Scientist: I'm looking at the patch of the target that this nanobody covers. The target is a dinitrogenase iron-molybdenum cofactor biosynthesis domain-containing protein from a Chloroflexota bacterium. Here are the two starting sequences, numbered straight along each chain rather than by an antibody scheme.
Target: MNSRLRKMRIVFGSNDGENIVPDHMGTAEHFYIFDLFEDGSSLLVEKRGNTSPEEEEGVHGDVKKLAVAINIFEDCDVVLGRRGSPNFVRMRDNTGFQPVVTRVASFDGAMSGLARSFDEIFALVERRKRGERPSDIPIVGRGG
Starting nanobody: EVQLVESGGGLVQAGGSLRLSCVASGIIAALAPMAWYRQPPGNERDWVATIWGRRTYYADSVKGRFTVSRDNAKNTLYLQMNSLEPEDTATYYCWDVFRKIWGQGTLVTVSS

The predicted pose of the binder on its target:
Amino acid sequence: MNSRLRKMRIVFGSNDGENIVPDHMGTAEHFYIFDLFEDGSSLLVEKRGNTSPEEEEGVHGDVKKLAVAINIFEDCDVVLGRRGSPNFVRMRDNTGFQPVVTRVASFDGAMSGLARSFDEIFALVERRKRGERPSDIPIVGRGG
Amino acid sequence: EVQLVESGGGLVQAGGSLRLSCVASGIIAALAPMAWYRQPPGNERDWVATIWGRRTYYADSVKGRFTVSRDNAKNTLYLQMNSLEPEDTATYYCWDVFRKIWGQGTLVTVSS
């Protein structure tokens, strides 16, 4: 394997390690962090327990929740979720993270979709690192 | 409303160091991404470095030599440039990513 292979660091929330939680990733029991490589291979980097604040109800786009996500996901490139929500729009507009929506709840299906769109999503991530703010929120995975 | 003013450019010998500053006339949010770009003579602007929150990113050509940082109390973005090379000669611009505002630029000339 070429040591200069391009990669993206992906984070998502899950309760069972197989399925991505709905668009409120603050409700997930764990966060899973993977490196996805341009050849389609992936490597689990870390599984973290969720130590989110207590206030979950009625608070969309809470600045505190966004700040916590930034600290938890340090060094991540992509936040993967199941819905394009107002939180994803806020993340797109107010963080360096690239949000990506998956139509497929399973991690394996979503990662396969990310891999098929690697060049497109990697380009968005690199644009964000260069201080650009692309408006795209790619959608991957086919729902069954 | 927010204006960005770069300073600290000048003439320096190869191997030398400079620190550039970018002072904002208004408040820049502590987590807002800010970047440095440079425009070599006769060329387009090239990305140099980005800072957002605690994260920093660098173009390959400057990694290990340049350091971007910020002082939120002073509304100031910095670029520490070490081990300067003639190829670093350019006008350097700071960039507020969310407001889409450029500074006026500061010229850095690196002589051999």
């Amino acid at each position: 394997m070429n040591s200069r292979l391009r990669k993206m660091r992906i984070v998502f929330g899950s309760n069972d390690g197989e399925n991505i939680v709905p668009d409120h990733m603050g409700t997930a029991e764990h966060f899973y962090i993977f490196d996805l490589f341009e050849d389609g291979s992936s490597l689990l980097v870390e599984k973290r327990g969720n130590t989110s604040p207590e206030e979950e109800e009625g608070v969309h786009g809470d600045v505190k929740k966004l700040a916590v996500a930034i600290n938890i996901f340090e060094d991540c490139d992509v936040v993967l979720g199941r819905r394009g929500s107002p939180n994803f729009v806020r993340m797109r507009d107010n963080t360096g993270f690239q949000p990506v929506v998956t139509r497929v709840a399973s991690f394996d299906g979503a990662m396969s979709g990310l891999a098929r769109s690697f060049d497109e999503i990697f380009a968005l991530v690199e644009r964000r690192k260069r201080g650009e703010r692309p408006s795209d929120i790619p959608i991957v995975g086919r729902g069954g | 409303e927010v204006q960005l003013v770069e300073s600290g450019g000048g003439l320096v010998q190869a191997g030398g160091s400079l620190r550039l500053s970018c002072v904002a006339s208004g408040i820049i949010a502590a987590l807002a991404p800010m970047a440095w770009y440079r425009q070599p003579p006769g060329n387009e602007r090239d990305w140099v470095a980005t800072i957002w929150g605690r994260r920093t990113y660098y173009a390959d050509s400057v990694k290990g030599r340049f350091t971007v940082s910020r002082d939120n109390a002073k509304n100031t973005l910095y670029l520490q440039m070490n081990s300067l090379e003639p190829e670093d000669t350019a006008t350097y611009y700071c960039w507020d990513v969310f407001r889409k505002i450029w500074g006026q630029g500061t010229l850095v000339t690196v002589s051999s």
What does the surface offer a binder?

Colleague: It has two characters. Target loop residues E74, D75 and D77 make one side acidic, while R128, K129, R130 and R133 make the other basic. Between them lie N94, T95, G96 and F97, which are uncharged. In the starting model, the binder's second CDR loop spans much of this: W52 covers T95, G96 and F97, R55 lies against E74, and Y57 rests on K129. The third CDR loop brings V97 to G131 and E132, and F98 to D93, N94 and R133. All of this is modelled: the structures are computed, and each effect on binding is read from a calculated interface score, not from an experiment.

Scientist: Start with the mutation Y to E at position 57. The tyrosine lies against target K129. What does the acid do?

Colleague: It is predicted to destabilize the complex, so the starting design remains the incumbent. The model finds no reliable placement for E57. An acid might seem welcome beside a lysine, but the likely cost is the tyrosine's broad aromatic face.

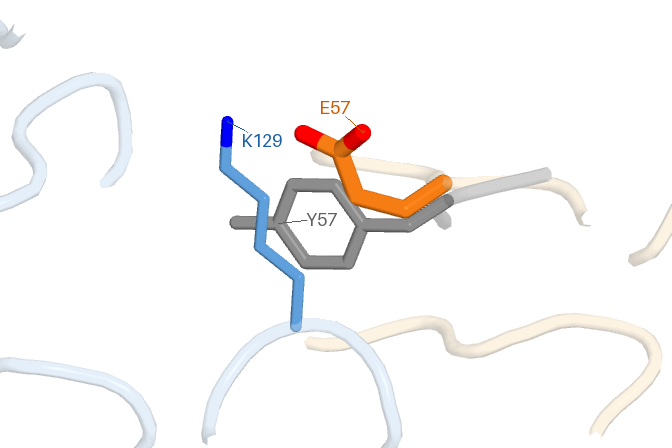
Y to E at position 57, beside target K129; the old side chain is gray, the new one orange and the target blue. Only one of the repeated predictions is pictured each time, with dashes for its possible hydrogen bonds; the text follows the consensus of the predictions, so the two can differ.

Scientist: Next is F to E at position 98. This phenylalanine touches D93, N94 and R133 on the target.

Colleague: The modelled interaction gets weaker, and the incumbent stays. E98 has no dependable position in the model. My inference is that a charged group replaces a greasy one here, with D93's like charge close by.

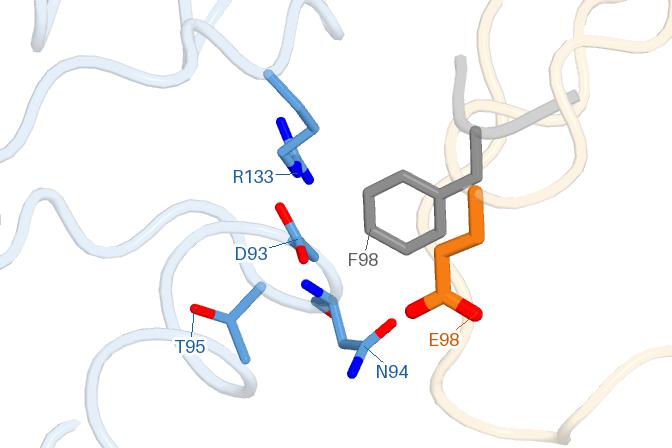
F to E at position 98, with target residues D93, N94, T95 and R133.

Scientist: Now R to I at position 55, where the arginine lies along target E74.

Colleague: This mutant is also predicted to bind less well than the incumbent, which is kept. I55 can't be placed with confidence. Isoleucine has bulk but no charge, so it probably gives up the arginine's attraction to the acidic loop.

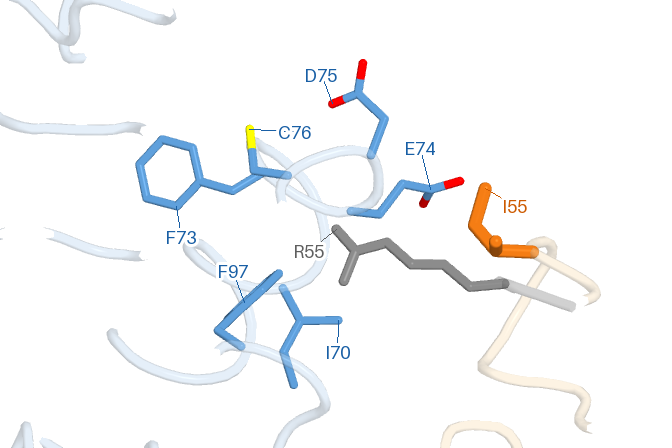
R to I at position 55, near target residues E74, D75 and C76.

Scientist: What about V to K at position 97? The valine sits against G131 and E132 of the target.

Colleague: That mutation is predicted to destabilize the complex, and it isn't carried forward. The model gives no trustworthy pose for K97. The basic residues nearby, R133 among them, may make a lysine unwelcome, though one charge alone can't settle that.

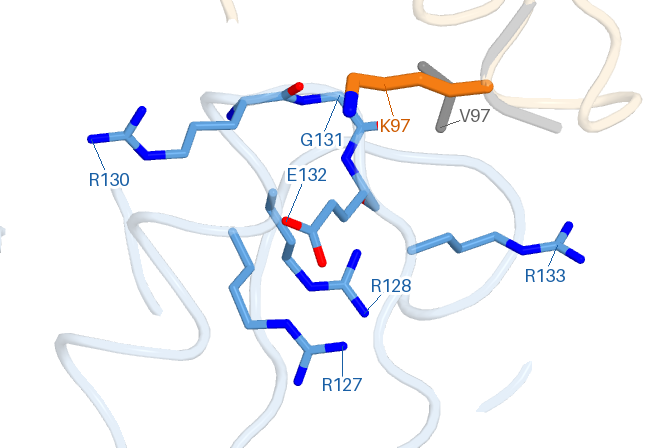
V to K at position 97, laid onto the earlier design's pose, with target residues G131, E132 and R133.

Scientist: Then try the opposite charge at the same place: V to E at position 97, again replacing the contact with G131 and E132.

Colleague: The modelled interaction weakens here too, and the incumbent is unchanged. E97 is no better placed than the lysine. Since both signs of charge do worse, the simpler inference is that this spot favors a small, uncharged, greasy side chain.

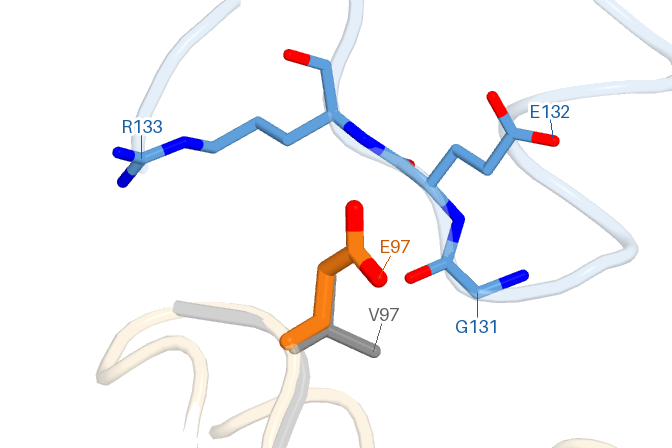
V to E at position 97, laid onto the earlier design's pose, with target residues G131, E132 and R133.

Scientist: The next mutant has two mutations, R to P at position 55 and Y to P at position 57. The old residues touch E74 and K129 respectively.

Colleague: Together they are predicted to destabilize the complex, so neither is kept. Neither proline gets a reliable pose. Proline offers neither arginine's charge nor tyrosine's ring, which may explain the loss, but the pair can't show how much each change contributes.

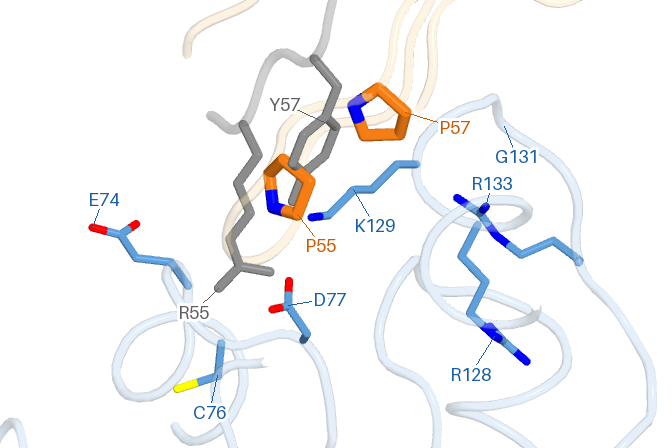
R to P at position 55 and Y to P at position 57, with target residues E74, C76, D77 and K129.

Scientist: Another pair: W to N at position 52 and F to D at position 98. W52 covers T95, G96 and F97, while F98 reaches D93, N94 and R133.

Colleague: The pair makes the modelled interaction weaker, and the incumbent holds. Both new side chains are left without a confident position. Two large aromatics give way to small polar or charged groups, a plausible cause. An acid at 98 already does worse alone, but the asparagine's share is unknown.

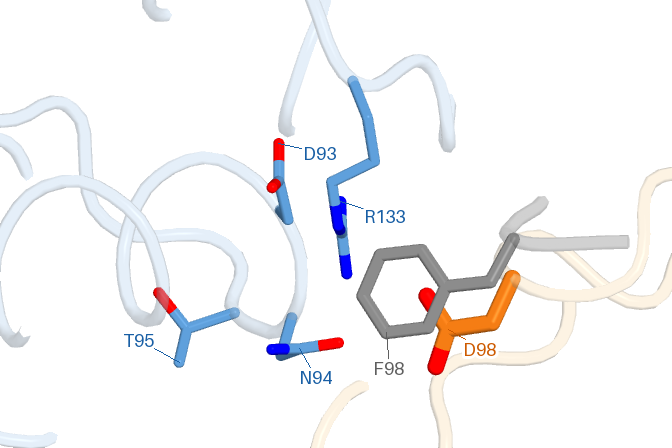
F to D at position 98, with target residues D93, N94, T95 and R133.

Scientist: And Y to D at position 57 with V to D at position 97? That replaces the contacts with K129 and with G131 and E132.

Colleague: Again the complex is predicted to be less stable, and the incumbent stays. The model can't settle either aspartate. Glutamate alone does worse at each of these positions, so the result fits a dislike of acids at both, without dividing the blame.

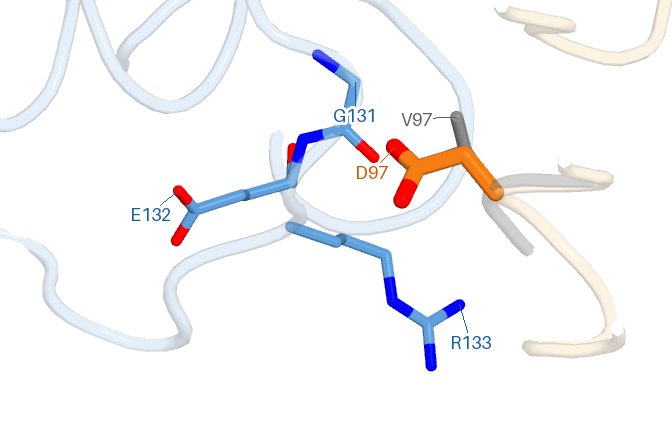
V to D at position 97, laid onto the earlier design's pose, with target residues G131, E132 and R133.

Scientist: Move to the first CDR loop, with P to Y at position 33. The proline has no lasting contact with the target.

Colleague: This mutation is predicted to stabilize the complex by a large margin, and the mutant becomes the incumbent. Y33 lies against T95, G96 and G131, and its side chain hydrogen-bonds to the backbone of R128. An aromatic ring with a polar hydroxyl probably suits this uncharged stretch, where the proline leaves space unused.

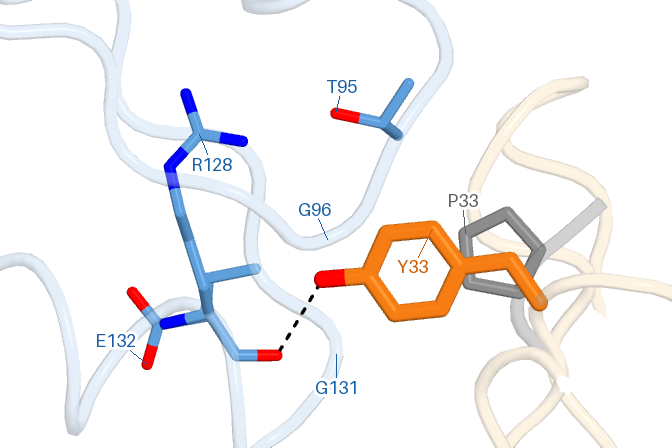
P to Y at position 33, with target residues T95, G96, R128 and G131.

Scientist: With Y33 in place, take Y to F at position 57. The tyrosine still rests on K129.

Colleague: The modelled interaction gets stronger, so F57 joins the incumbent. The phenylalanine keeps the contact with K129, which suggests that the ring matters here and the hydroxyl doesn't. Elsewhere, W47 gains a hydrogen bond to the backbone of R130 and R55 loses one to D75, so the contacts don't fully explain the gain.

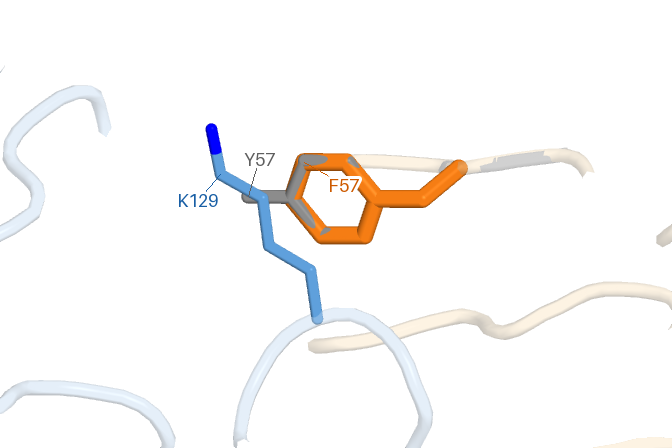
Y to F at position 57, beside target K129.

Scientist: Now T to S at position 50. The threonine touches K129 and its side chain hydrogen-bonds to that residue's backbone.

Colleague: Binding is predicted to be about the same, and the incumbent keeps T50. Serine retains the hydrogen bond but loses the packing against K129. That fits a shared hydroxyl and a missing methyl group.

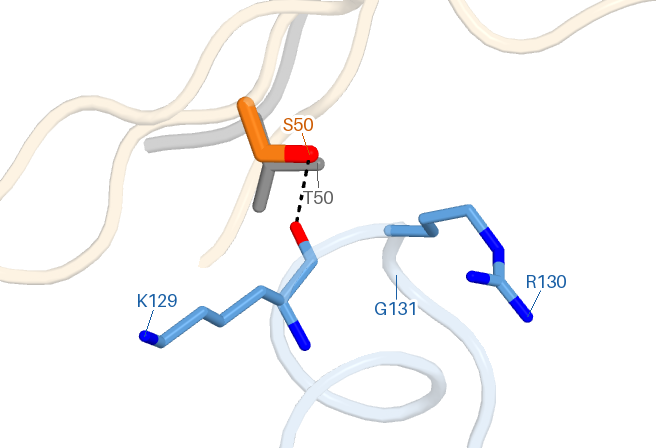
T to S at position 50, with target residues K129, R130 and G131.

Scientist: Next come G to R at position 53 and F to L at position 98, together. G53 only grazes E74. F98 now touches N94 and T95, and its backbone hydrogen-bonds to R133.

Colleague: The pair is predicted to stabilize the complex, and both mutations enter the incumbent. R53 reaches I70 and E74, forms a salt bridge with E74 and hydrogen-bonds to N71. L98 keeps only the contact with N94. The new arginine's contacts look like the likelier source of the gain, but no mutant separates the two changes.

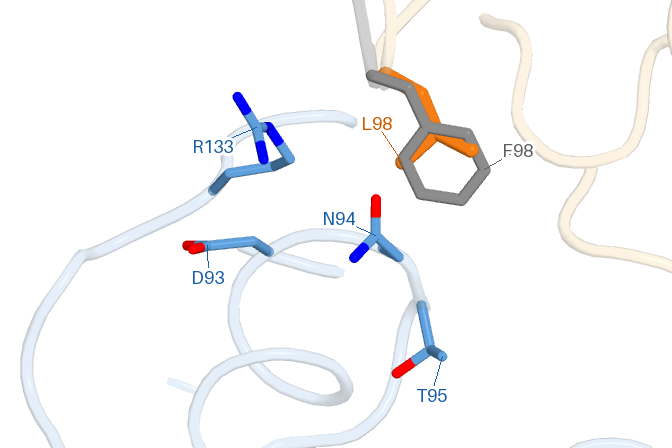
F to L at position 98, with target residues D93, N94, T95 and R133.

Scientist: Back to position 33, with Y to K. The tyrosine lies on T95 and G96 and hydrogen-bonds to the backbone of R128.

Colleague: This one is predicted to destabilize the complex severely, so Y33 stays. K33 still makes the hydrogen bond to R128's backbone, but the packing on T95 and G96 is gone. The ring therefore seems to matter beyond the hydrogen bond, and a positive charge near R128 is unlikely to help.

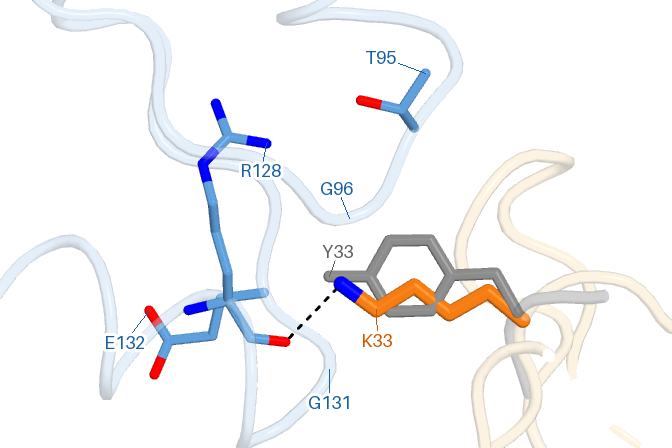
Y to K at position 33, with target residues T95, G96, R128 and G131.

Scientist: What about R to E at position 55? In the incumbent, the arginine touches D75, pairs with D77 in a salt bridge and hydrogen-bonds to the backbone of C76. It also sits near K129, a like charge.

Colleague: The modelled interaction becomes much weaker, and the incumbent is kept. E55 only skims E74 and D75, and R53 loses its salt bridge with E74. Reversing the charge beside an acidic loop probably replaces attraction with repulsion.

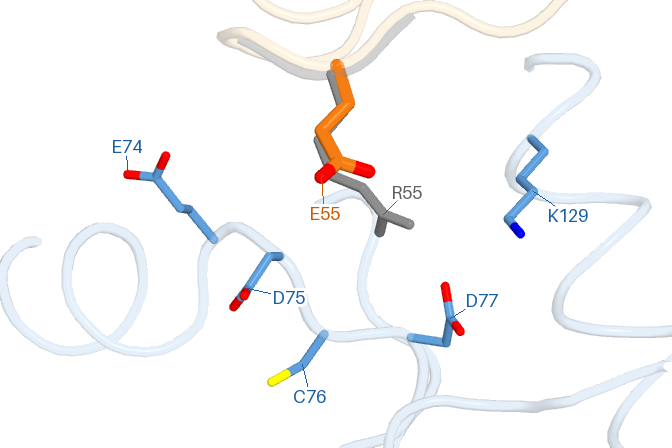
R to E at position 55, with target residues E74, D75, C76, D77 and K129.

Scientist: Then W to S at position 52, where the tryptophan covers T95, G96 and F97.

Colleague: A large loss is predicted, and W52 remains in the incumbent. S52 makes no stable contact with the target, and R53 no longer packs against E74. Serine is probably too small to fill the space the tryptophan occupies.

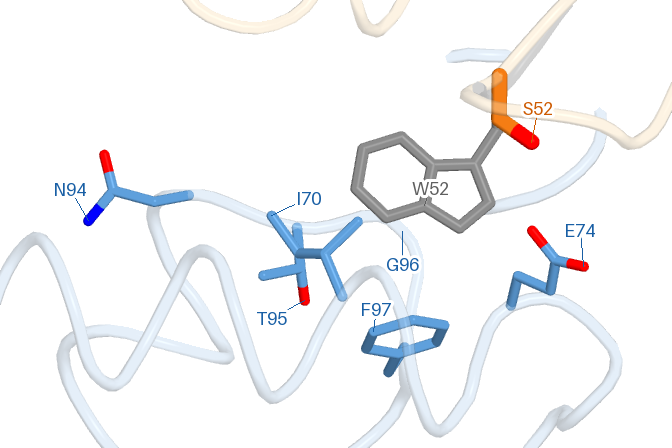
W to S at position 52, with target residues T95, G96, F97 and E74.

Scientist: And R to G at position 54? That arginine contacts E74, forms a salt bridge with it, and hydrogen-bonds to it through its own backbone.

Colleague: The predicted stability hardly moves, and the incumbent keeps R54. G54 preserves the backbone hydrogen bond while losing the side chain's contacts. Perhaps R53, which also pairs with E74, makes the second arginine largely redundant.

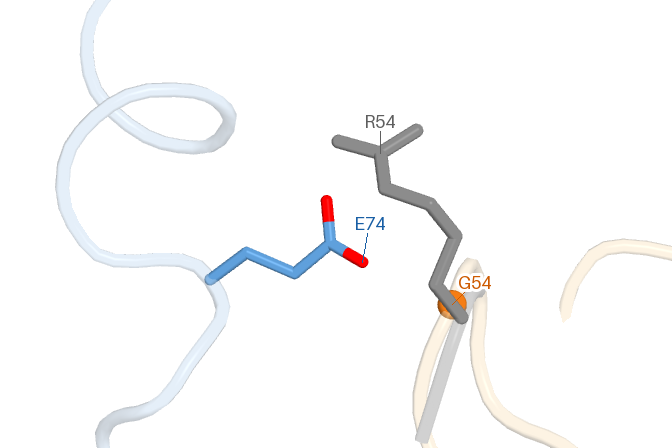
R to G at position 54, beside target E74.

Scientist: So which design stands as the overall best, and how does it compare with the start?

Colleague: It is the incumbent carrying Y33, R53, F57 and L98, and its modelled interaction is far stronger than the starting design's.
Best design: EVQLVESGGGLVQAGGSLRLSCVASGIIAALAYMAWYRQPPGNERDWVATIWRRRTFYADSVKGRFTVSRDNAKNTLYLQMNSLEPEDTATYYCWDVLRKIWGQGTLVTVSS

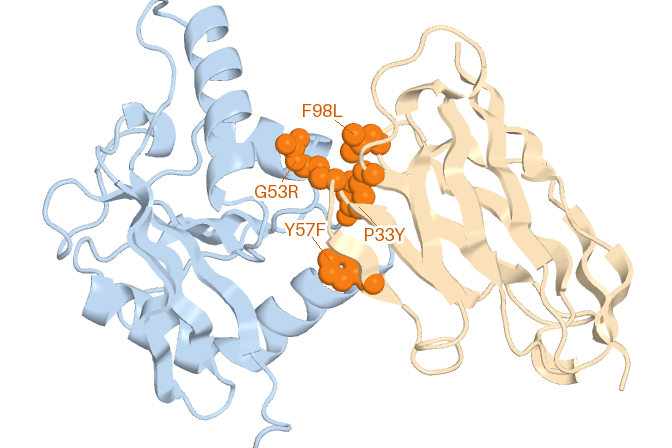
The whole final complex, with the target pale blue, the binder pale orange and the side chains that differ from the start as orange spheres.

Scientist: What does this target want from a binder?

Colleague: The predictions favor matching each part of the patch. Over T95 and G96, they favor large aromatics: tyrosine at 33, where lysine does far worse, and tryptophan at 52, where serine does. Facing the acidic loop, position 55 wants arginine; isoleucine and glutamate both weaken the model. Arginine at 53 looks useful against E74, though its benefit is never separated from that of L98.

Against K129, position 57 favors a flat aromatic ring, with phenylalanine ahead of tyrosine and glutamate worse. Position 97 favors valine over either charge. Position 98 seems to want a greasy side chain and not an acid, but the choice between phenylalanine and leucine stays open. Positions 50 and 54 are more forgiving, at least for serine and glycine.

The main things to avoid are acids near E74 and D75, charges in place of the greasy contacts of the third CDR loop, and small side chains where W52 sits. Whether any of these designs really binds is still unknown.